# Antibody Fv edits against a GRAM domain-containing protein from Gammaproteobacteria

Target sequence: MESQTIKSTVAAVQNGVARADGKLSLTVSDLSFVPYNTQLGLGPYSIPRGEITKVEKCLGKGGGIMPVTRDALRITLDGGKQFEFILANPEDWLALLTA

Starting Fv, with each chain numbered sequentially: VH: QVQLVQSGAEVKKPGSSVKVSCKASGGSIYRSAVSWVRQAPGQGLEWMGWILLLAGFPNYAQKFQGRVIITADESSNTAYMELNSLKSEDTAVYYCAKRRDFDKDEVTIGDTGENIIWGQGTMVTVSS VL: DIVLTQTPLSLPVSLGDQASISCRSSQSIDPTKGRRWLHWYLQKPGQSPKLLIYKVSDRASGVPDRFSGSGSGTDFTLKISRVEAEDLGVYFCSQRSNMASWTFGAGTKLELK

Predicted starting complex, target first:
Amino acid sequence: MESQTIKSTVAAVQNGVARADGKLSLTVSDLSFVPYNTQLGLGPYSIPRGEITKVEKCLGKGGGIMPVTRDALRITLDGGKQFEFILANPEDWLALLTA
Amino acid sequence: QVQLVQSGAEVKKPGSSVKVSCKASGGSIYRSAVSWVRQAPGQGLEWMGWILLLAGFPNYAQKFQGRVIITADESSNTAYMELNSLKSEDTAVYYCAKRRDFDKDEVTIGDTGENIIWGQGTMVTVSS
Amino acid sequence: DIVLTQTPLSLPVSLGDQASISCRSSQSIDPTKGRRWLHWYLQKPGQSPKLLIYKVSDRASGVPDRFSGSGSGTDFTLKISRVEAEDLGVYFCSQRSNMASWTFGAGTKLELK
Repeated sequence: MESQTIKSTVAAVQNGVARADGKLSLTVSDLSFVPYNTQLGLGPYSIPRGEITKVEKCLGKGGGIMPVTRDALRITLDGGKQFEFILANPEDWLALLTA
Repeated sequence: QVQLVQSGAEVKKPGSSVKVSCKASGGSIYRSAVSWVRQAPGQGLEWMGWILLLAGFPNYAQKFQGRVIITADESSNTAYMELNSLKSEDTAVYYCAKRRDFDKDEVTIGDTGENIIWGQGTMVTVSS
Repeated sequence: DIVLTQTPLSLPVSLGDQASISCRSSQSIDPTKGRRWLHWYLQKPGQSPKLLIYKVSDRASGVPDRFSGSGSGTDFTLKISRVEAEDLGVYFCSQRSNMASWTFGAGTKLELK
């Protein structure tokens, strides 16, 4: 099928003080995030890869304000909407998303 | 500085195959796509496909699907392009090209043309 | 698939002339959709292509300001304000759509009259 998974990882999406753990998955066409706990109000998200305009390393935050890790990425879409994901091996994911 | 060094020129008969190598130095092929582009004498550039080892699969141009095999070996930092069932119209200079590794924190997507490094080219002549 | 059509295919000039090269795409190249940018390359005889202009109008490192790019949608133009001998060669427009393809125009040969 055309939605074959290239790579997936355990990740957390962060938005201000809100944070949800889940699974981030990449196909040839989409970057998808599925939260483990659907009642947190973060996700699921389906991000068409063609709409991504920038990927950059960012800080993962405890409580939304205190940096606790450098293993995070910010993904910017057409029109300026952003998603931030805390994940292992951010350099690999930067390379996958910008290839 | 990243450099791409390709294998030497080859003369091939119709129906045979060719495998061109592209060794990278000063940068890794694991996280950067390596593309193959050819140019027949007096003609334009024609993209053949690419491989990103991190992603685990190559992607081929429709014209070459079924005839081209693009591979790479991380331990030797070398990419390969094999073209099968050669015809006289496959006579061309074959280039590998890759983007420089990101050593820092941010990439604007769609900017793939800015940081491309090209190999020196490999002439493949197909004649009977 | 996007097709890039360059005109002219051959452009004879004298040194010091202004030169203009057109690239027309079969579909709109819309940077707001990400990954869709038009670039220009120069290939001198016996050399591999070298990036000249990226993202329609940005000069690559070391490219003189006599080179300029413009355009949007389906119509793009490369201009050289004063042609020098080092500018001779073949100019290609190029675009990359998603991770699946890399497209080139057929080229415009800039050559002396």

All structures and binding outcomes here come from computational predictions of the interface, not from measurements.

## The heavy-chain loops

Trial 1 made heavy-chain G56D/T108W. G56 in CDR-H2 had no stable target contact, and T108 in CDR-H3 grazed target strand residues T53 and K54. Predicted binding was improved, and both edits were kept. W108 packed against target T53, K54, V55 and T98 and formed a backbone hydrogen bond with V55, while D56 made no stable contact. The large ring probably covered the strand better, although its effect was not isolated.

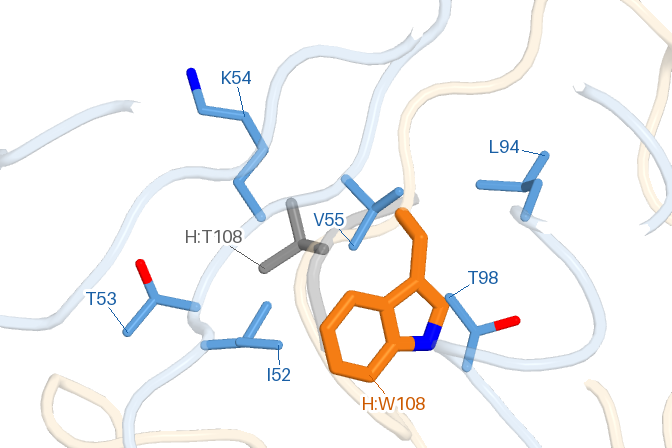
Heavy-chain T108W beside target T53, K54, V55 and T98, with old side chains gray, new ones orange and target residues blue. In every panel, a dashed line is a polar contact in that particular model; the text counts only contacts that most of the models share.

Trial 2 introduced heavy-chain R31K/L52M/L54K. R31 in CDR-H1 formed a salt bridge with target D92, while in CDR-H2 both leucines lay against target L96, and L54 also against D92. Predicted affinity decreased, and the edits were dropped. M52 packed on target A95 and L96, but K31 lost the salt bridge and K54 left L96 despite hydrogen bonding to the K7 backbone. Weaker ionic and hydrophobic contact with this helix may explain the decrease.

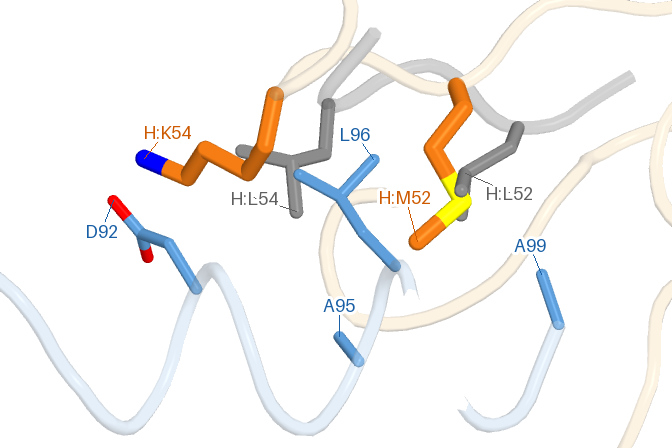
Heavy-chain L54K/L52M near target D92, A95 and L96.

Trial 3 combined heavy-chain L54G/F57D with light-chain T32E. L54 rested on target D92 and L96, F57 on I6 and V28, and T32 brushed T53 and D78. Predicted binding was sharply reduced, and the set was discarded. The complex could not be modelled with confidence, so the new contacts were unknown. Stripping hydrophobic side chains from CDR-H2 was a plausible cause.

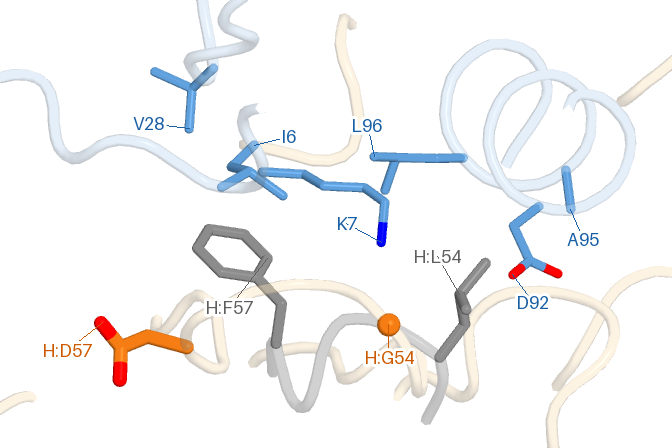
Heavy-chain L54G/F57D with target I6, V28, D92 and L96.

## The light chain and CDR-H3 at the target's C-terminus

Trial 4 tested light-chain R35N/N98I/M99A. R35 in CDR-L1 lightly touched target I52, L97 and T98. In CDR-L3, N98 hydrogen bonded to the target L97 backbone, and M99 contacted R49 and A99. Predicted binding was essentially unchanged, so the best design so far stood. N35 bonded to the target R49 backbone, I98 packed on R49 and T98, and light-chain A99 met V28. Gains and losses may have balanced.

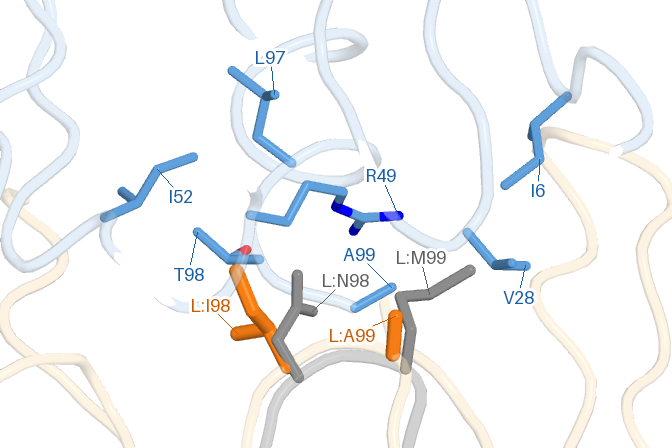
Light-chain M99A/N98I near target V28, R49, T98 and A99.

In trial 5, heavy-chain R99Y/V107P replaced an arginine bonded to the target T98 backbone and a valine lying against target K54 and E56. Predicted affinity held level, and neither edit was adopted. P107 preserved the packing, while Y99 had no stable contact, suggesting that the arginine's hydrogen bond was dispensable here.

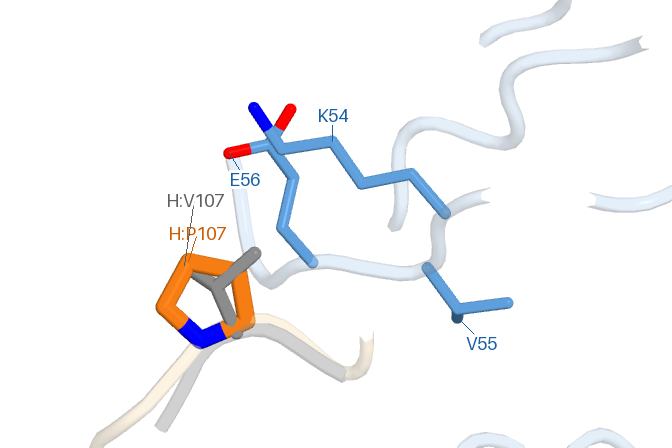
Heavy-chain V107P beside target K54, V55 and E56.

## The helix face and the interface margins

Trial 6 paired heavy-chain I29L/L52V with light-chain S101R. Only L52 had a steady contact, with target L96. The combination was expected to enhance affinity and became the best design so far. V52 merely grazed L96, and L29 and R101 stayed off the target. However, heavy-chain Y30 gained a hydrogen bond to target D92, R31 packed on E91, and L54 reached K7. The benefit may therefore have come indirectly, through reseating of the loops.

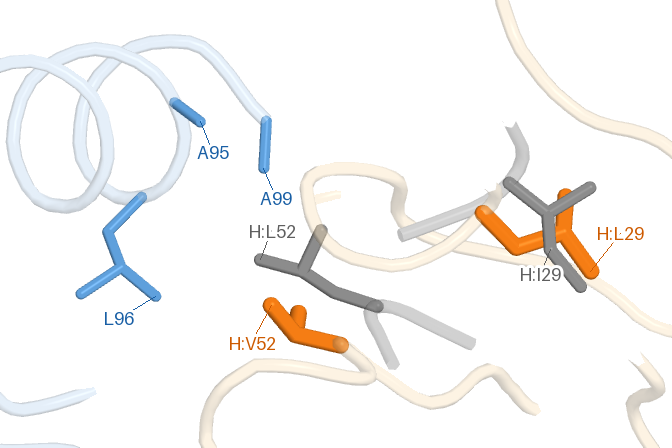
Heavy-chain L52V/I29L with target A95, L96 and A99.

Trial 7 joined heavy-chain F102I to light-chain W102Q, replacing aromatic residues that had no stable target contact. Predicted binding was about the same, and the pair was set aside. I102 only brushed target T98 and Q102 remained unengaged, consistent with peripheral roles.

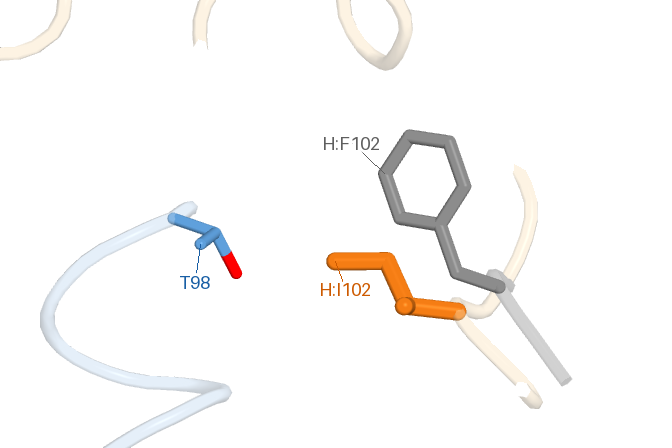
Heavy-chain F102I near target T98.

Trial 8 made heavy-chain A33V/R99K and light-chain G34N. A33 grazed target A99, while R99 and G34 hydrogen bonded to the backbones of target T98 and G50, respectively. No clear change in predicted affinity followed, and the edits were not kept. All the new residues touched the same partners only lightly. The lost hydrogen bonds apparently mattered little, or were offset as heavy-chain W50 met target V28.

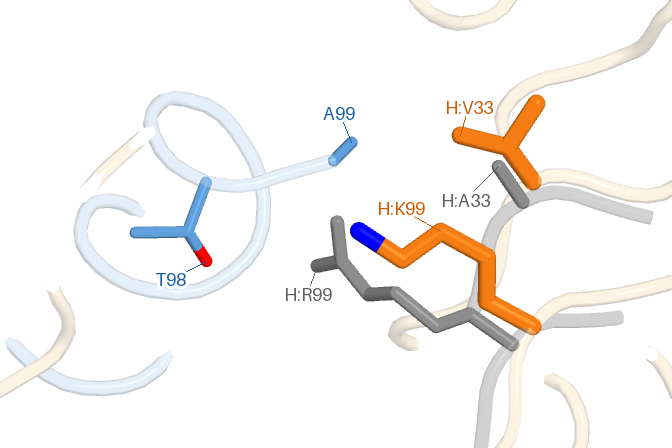
Heavy-chain R99K/A33V beside target T98 and A99.

## CDR-H3 and the target strand

Trial 9 introduced heavy-chain R99M/W108Y/I109V. R99 bonded to the target T98 backbone, and W108 lay on K54. I109 packed against target I52, T53 and T98 and paired with the T53 backbone. Predicted affinity fell steeply, and the set was rejected. M99 lost contact, but Y108 and V109 kept their partners, so local contacts explained little. Farther away, heavy-chain Y30 and R31 lost their bonds to target D92, with R31 switching to E91. The smaller side chains may have shifted the binder along the helix.

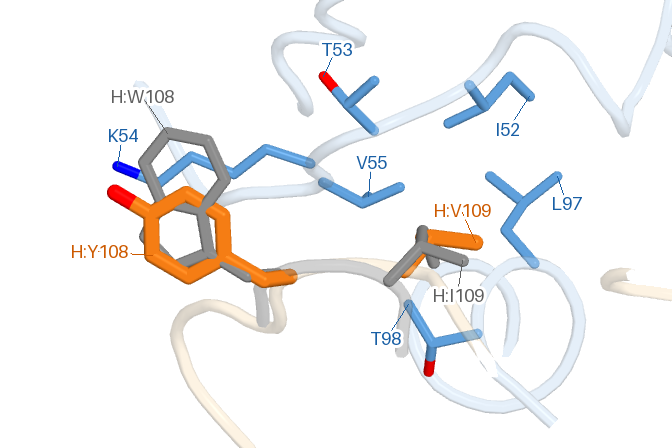
Heavy-chain I109V/W108Y against target I52, T53, K54 and T98.

Trial 10 tested heavy-chain T112Y with light-chain T32S. T112 had no steady contact, and T32 skimmed target D78. Predicted binding was effectively unchanged, and neither edit was retained. The replacements behaved like the originals, suggesting tolerant positions at the rim.

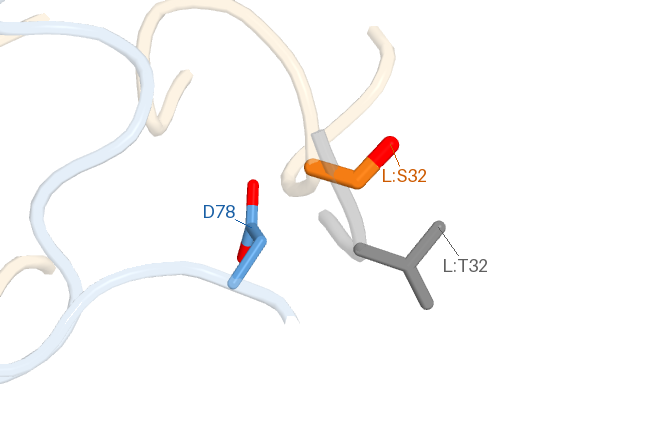
Light-chain T32S near target D78.

## The hydrophobic surfaces facing CDR-H2 and CDR-L3

In trial 11, heavy-chain V52D/F57Y altered a valine grazing target L96 and a phenylalanine packed on target Q4, I6 and V28. The pair was expected to reduce affinity greatly and was dropped. D52 sat near target L96 and A99, and Y57 retained only Q4. A carboxylate and a hydroxyl were probably both poor fits for this largely nonpolar surface, although their effects were not separated.

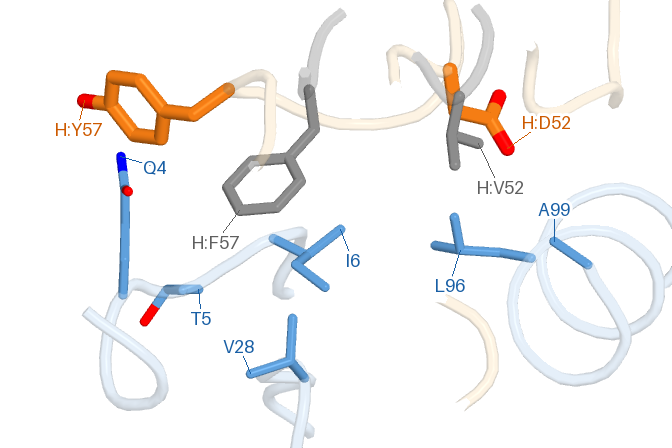
Heavy-chain F57Y/V52D with target Q4, I6, V28 and L96.

Trial 12 repeated heavy-chain F102I and light-chain W102Q, adding light-chain N98V. Neither aromatic residue had a stable contact, and N98 hydrogen bonded to the target R49 backbone. Predicted affinity increased, and all three edits were carried forward. V98 packed on target R49 and I102 on A95, while Q102 stayed free. Heavy-chain R99 gained hydrogen bonds to target A95 and T98. Because the other two edits were neutral in trial 7, N98V made the difference in this background, perhaps by fitting against the nonpolar stem of R49.

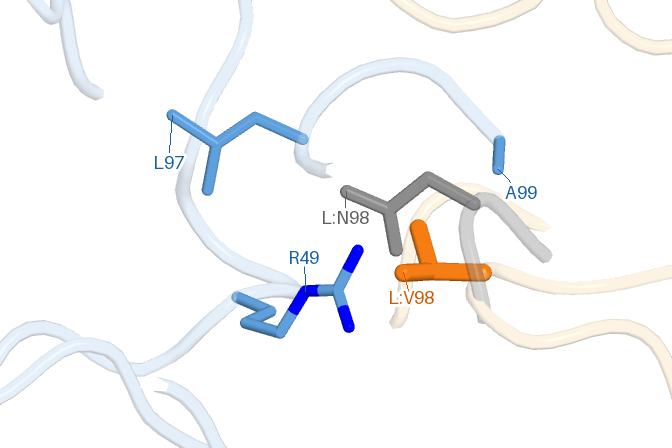
Light-chain N98V near target R49, L97 and A99.

## The C-terminal helix and its flanks

Trial 13 made heavy-chain L54I/R99N/K104Y. L54 packed on target K7, D92 and L96, R99 bonded to A95 and T98, and K104 grazed L94. A large decrease in predicted affinity ruled the set out. Y104 reached target E91, but I54 lost K7 and N99 had no stable contact. Heavy-chain D105 and E106 also lost their salt bridges to target K57 and K54. The damage thus appeared to extend from the helix to the strand.

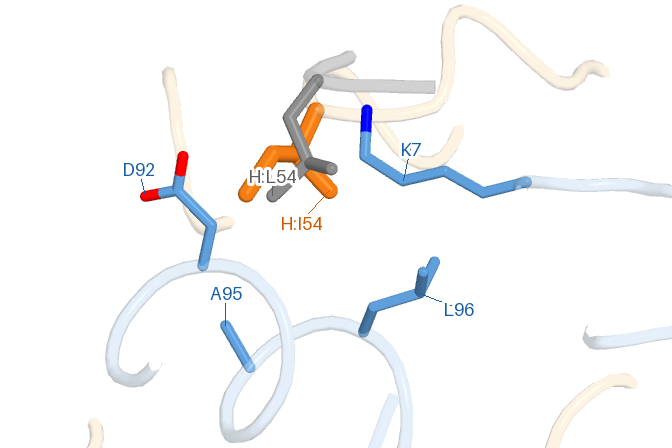
Heavy-chain L54I beside target K7, D92 and L96.

Trial 14 tested light-chain R96W/M99R. R96 lightly touched target A99, and M99 packed on target V28 and R49. Predicted binding was reduced, and the edits were discarded. W96 packed on target A99, but light-chain R99 only brushed V28, and heavy-chain R99 lost its hydrogen bonds to the helix. Repulsion from target R49, or crowding by the tryptophan, could have been responsible.

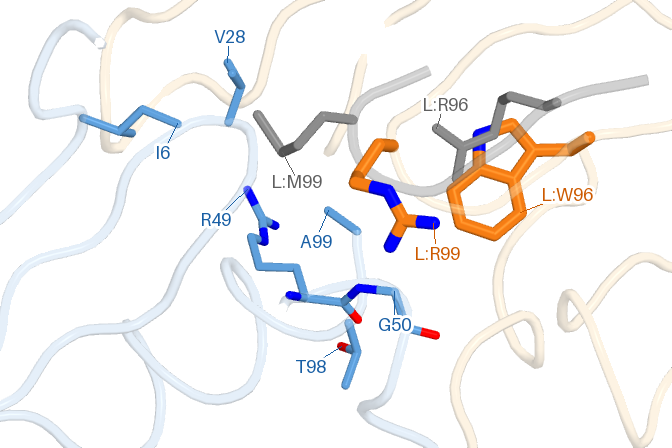
Light-chain M99R/R96W near target V28, R49 and A99.

Trial 15 combined heavy-chain R31S/I109L with light-chain R35K. R31 packed on target E91 and A95 and formed a salt bridge with D92, and I109 lay against I52, T53 and T98. R35 bonded to the target G50 and I52 backbones and paired with D78. Predicted affinity decreased markedly, and the set was not kept. L109 retained its partners and K35 kept G50 and D78, but S31 only grazed A95. Losing the D92 salt bridge was a likely contributor, although altered packing at heavy-chain position 109 could not be excluded.

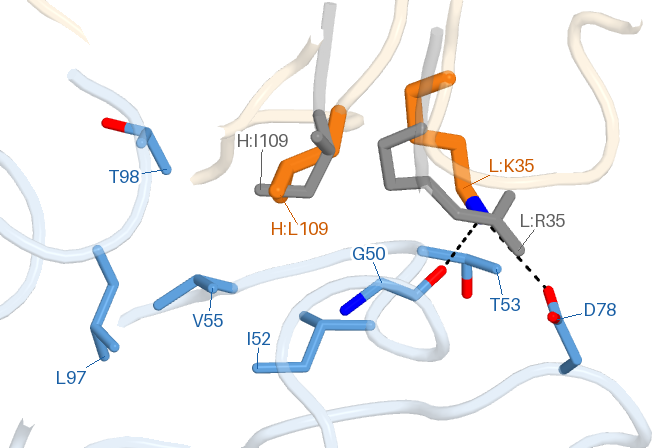
Heavy-chain I109L and light-chain R35K with target G50, I52, T53, D78 and T98.

## What the predictions favor

The best design overall came from trial 12 and carried heavy-chain I29L/L52V/G56D/F102I/T108W and light-chain N98V/S101R/W102Q. Its interface was modelled with confidence, and its predicted binding was greatly improved over the start.

Final sequence: VH: QVQLVQSGAEVKKPGSSVKVSCKASGGSLYRSAVSWVRQAPGQGLEWMGWIVLLADFPNYAQKFQGRVIITADESSNTAYMELNSLKSEDTAVYYCAKRRDIDKDEVWIGDTGENIIWGQGTMVTVSS VL: DIVLTQTPLSLPVSLGDQASISCRSSQSIDPTKGRRWLHWYLQKPGQSPKLLIYKVSDRASGVPDRFSGSGSGTDFTLKISRVEAEDLGVYFCSQRSVMARQTFGAGTKLELK

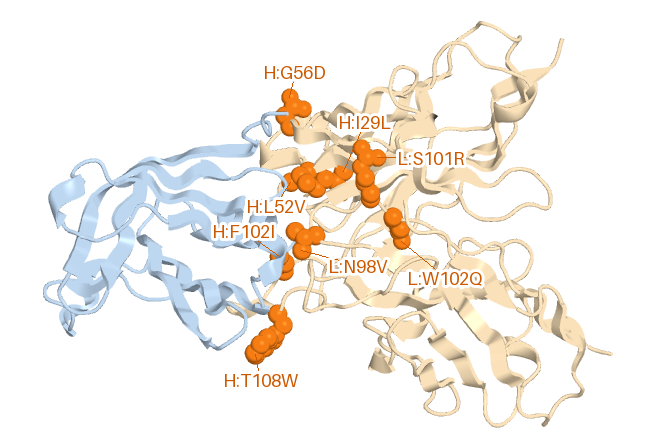
The final complex, with the target pale blue, the binder pale orange and side chains that differ from the start as orange spheres.

The predictions favored a CDR-H3 that paired with the backbone of target T53, V55 and K57. Heavy-chain W108 and I109 supplied bulky packing there, and acidic D105 and E106 matched the target's lysines. At the helix, heavy-chain Y30 and R31 offered a hydrogen bond donor and a positive charge to target D92. Hydrophobic heavy-chain L54 covered target L96, and F57 covered I6 and V28. Beside target R49, the predictions favored nonpolar light-chain V98 and M99.

Edits to avoid, with the caution that each was tested only in combination, included replacing heavy-chain R31, L54 or I109, even conservatively. Polar groups at heavy-chain 52 or 57 and a positive charge at light-chain 99 also accompanied reduced predicted binding. Heavy-chain 99 tolerated tyrosine and lysine in earlier designs, and heavy-chain 112 and light-chain 32 accepted modest polar or aromatic changes, although the predictions favored none of these over the residues already present.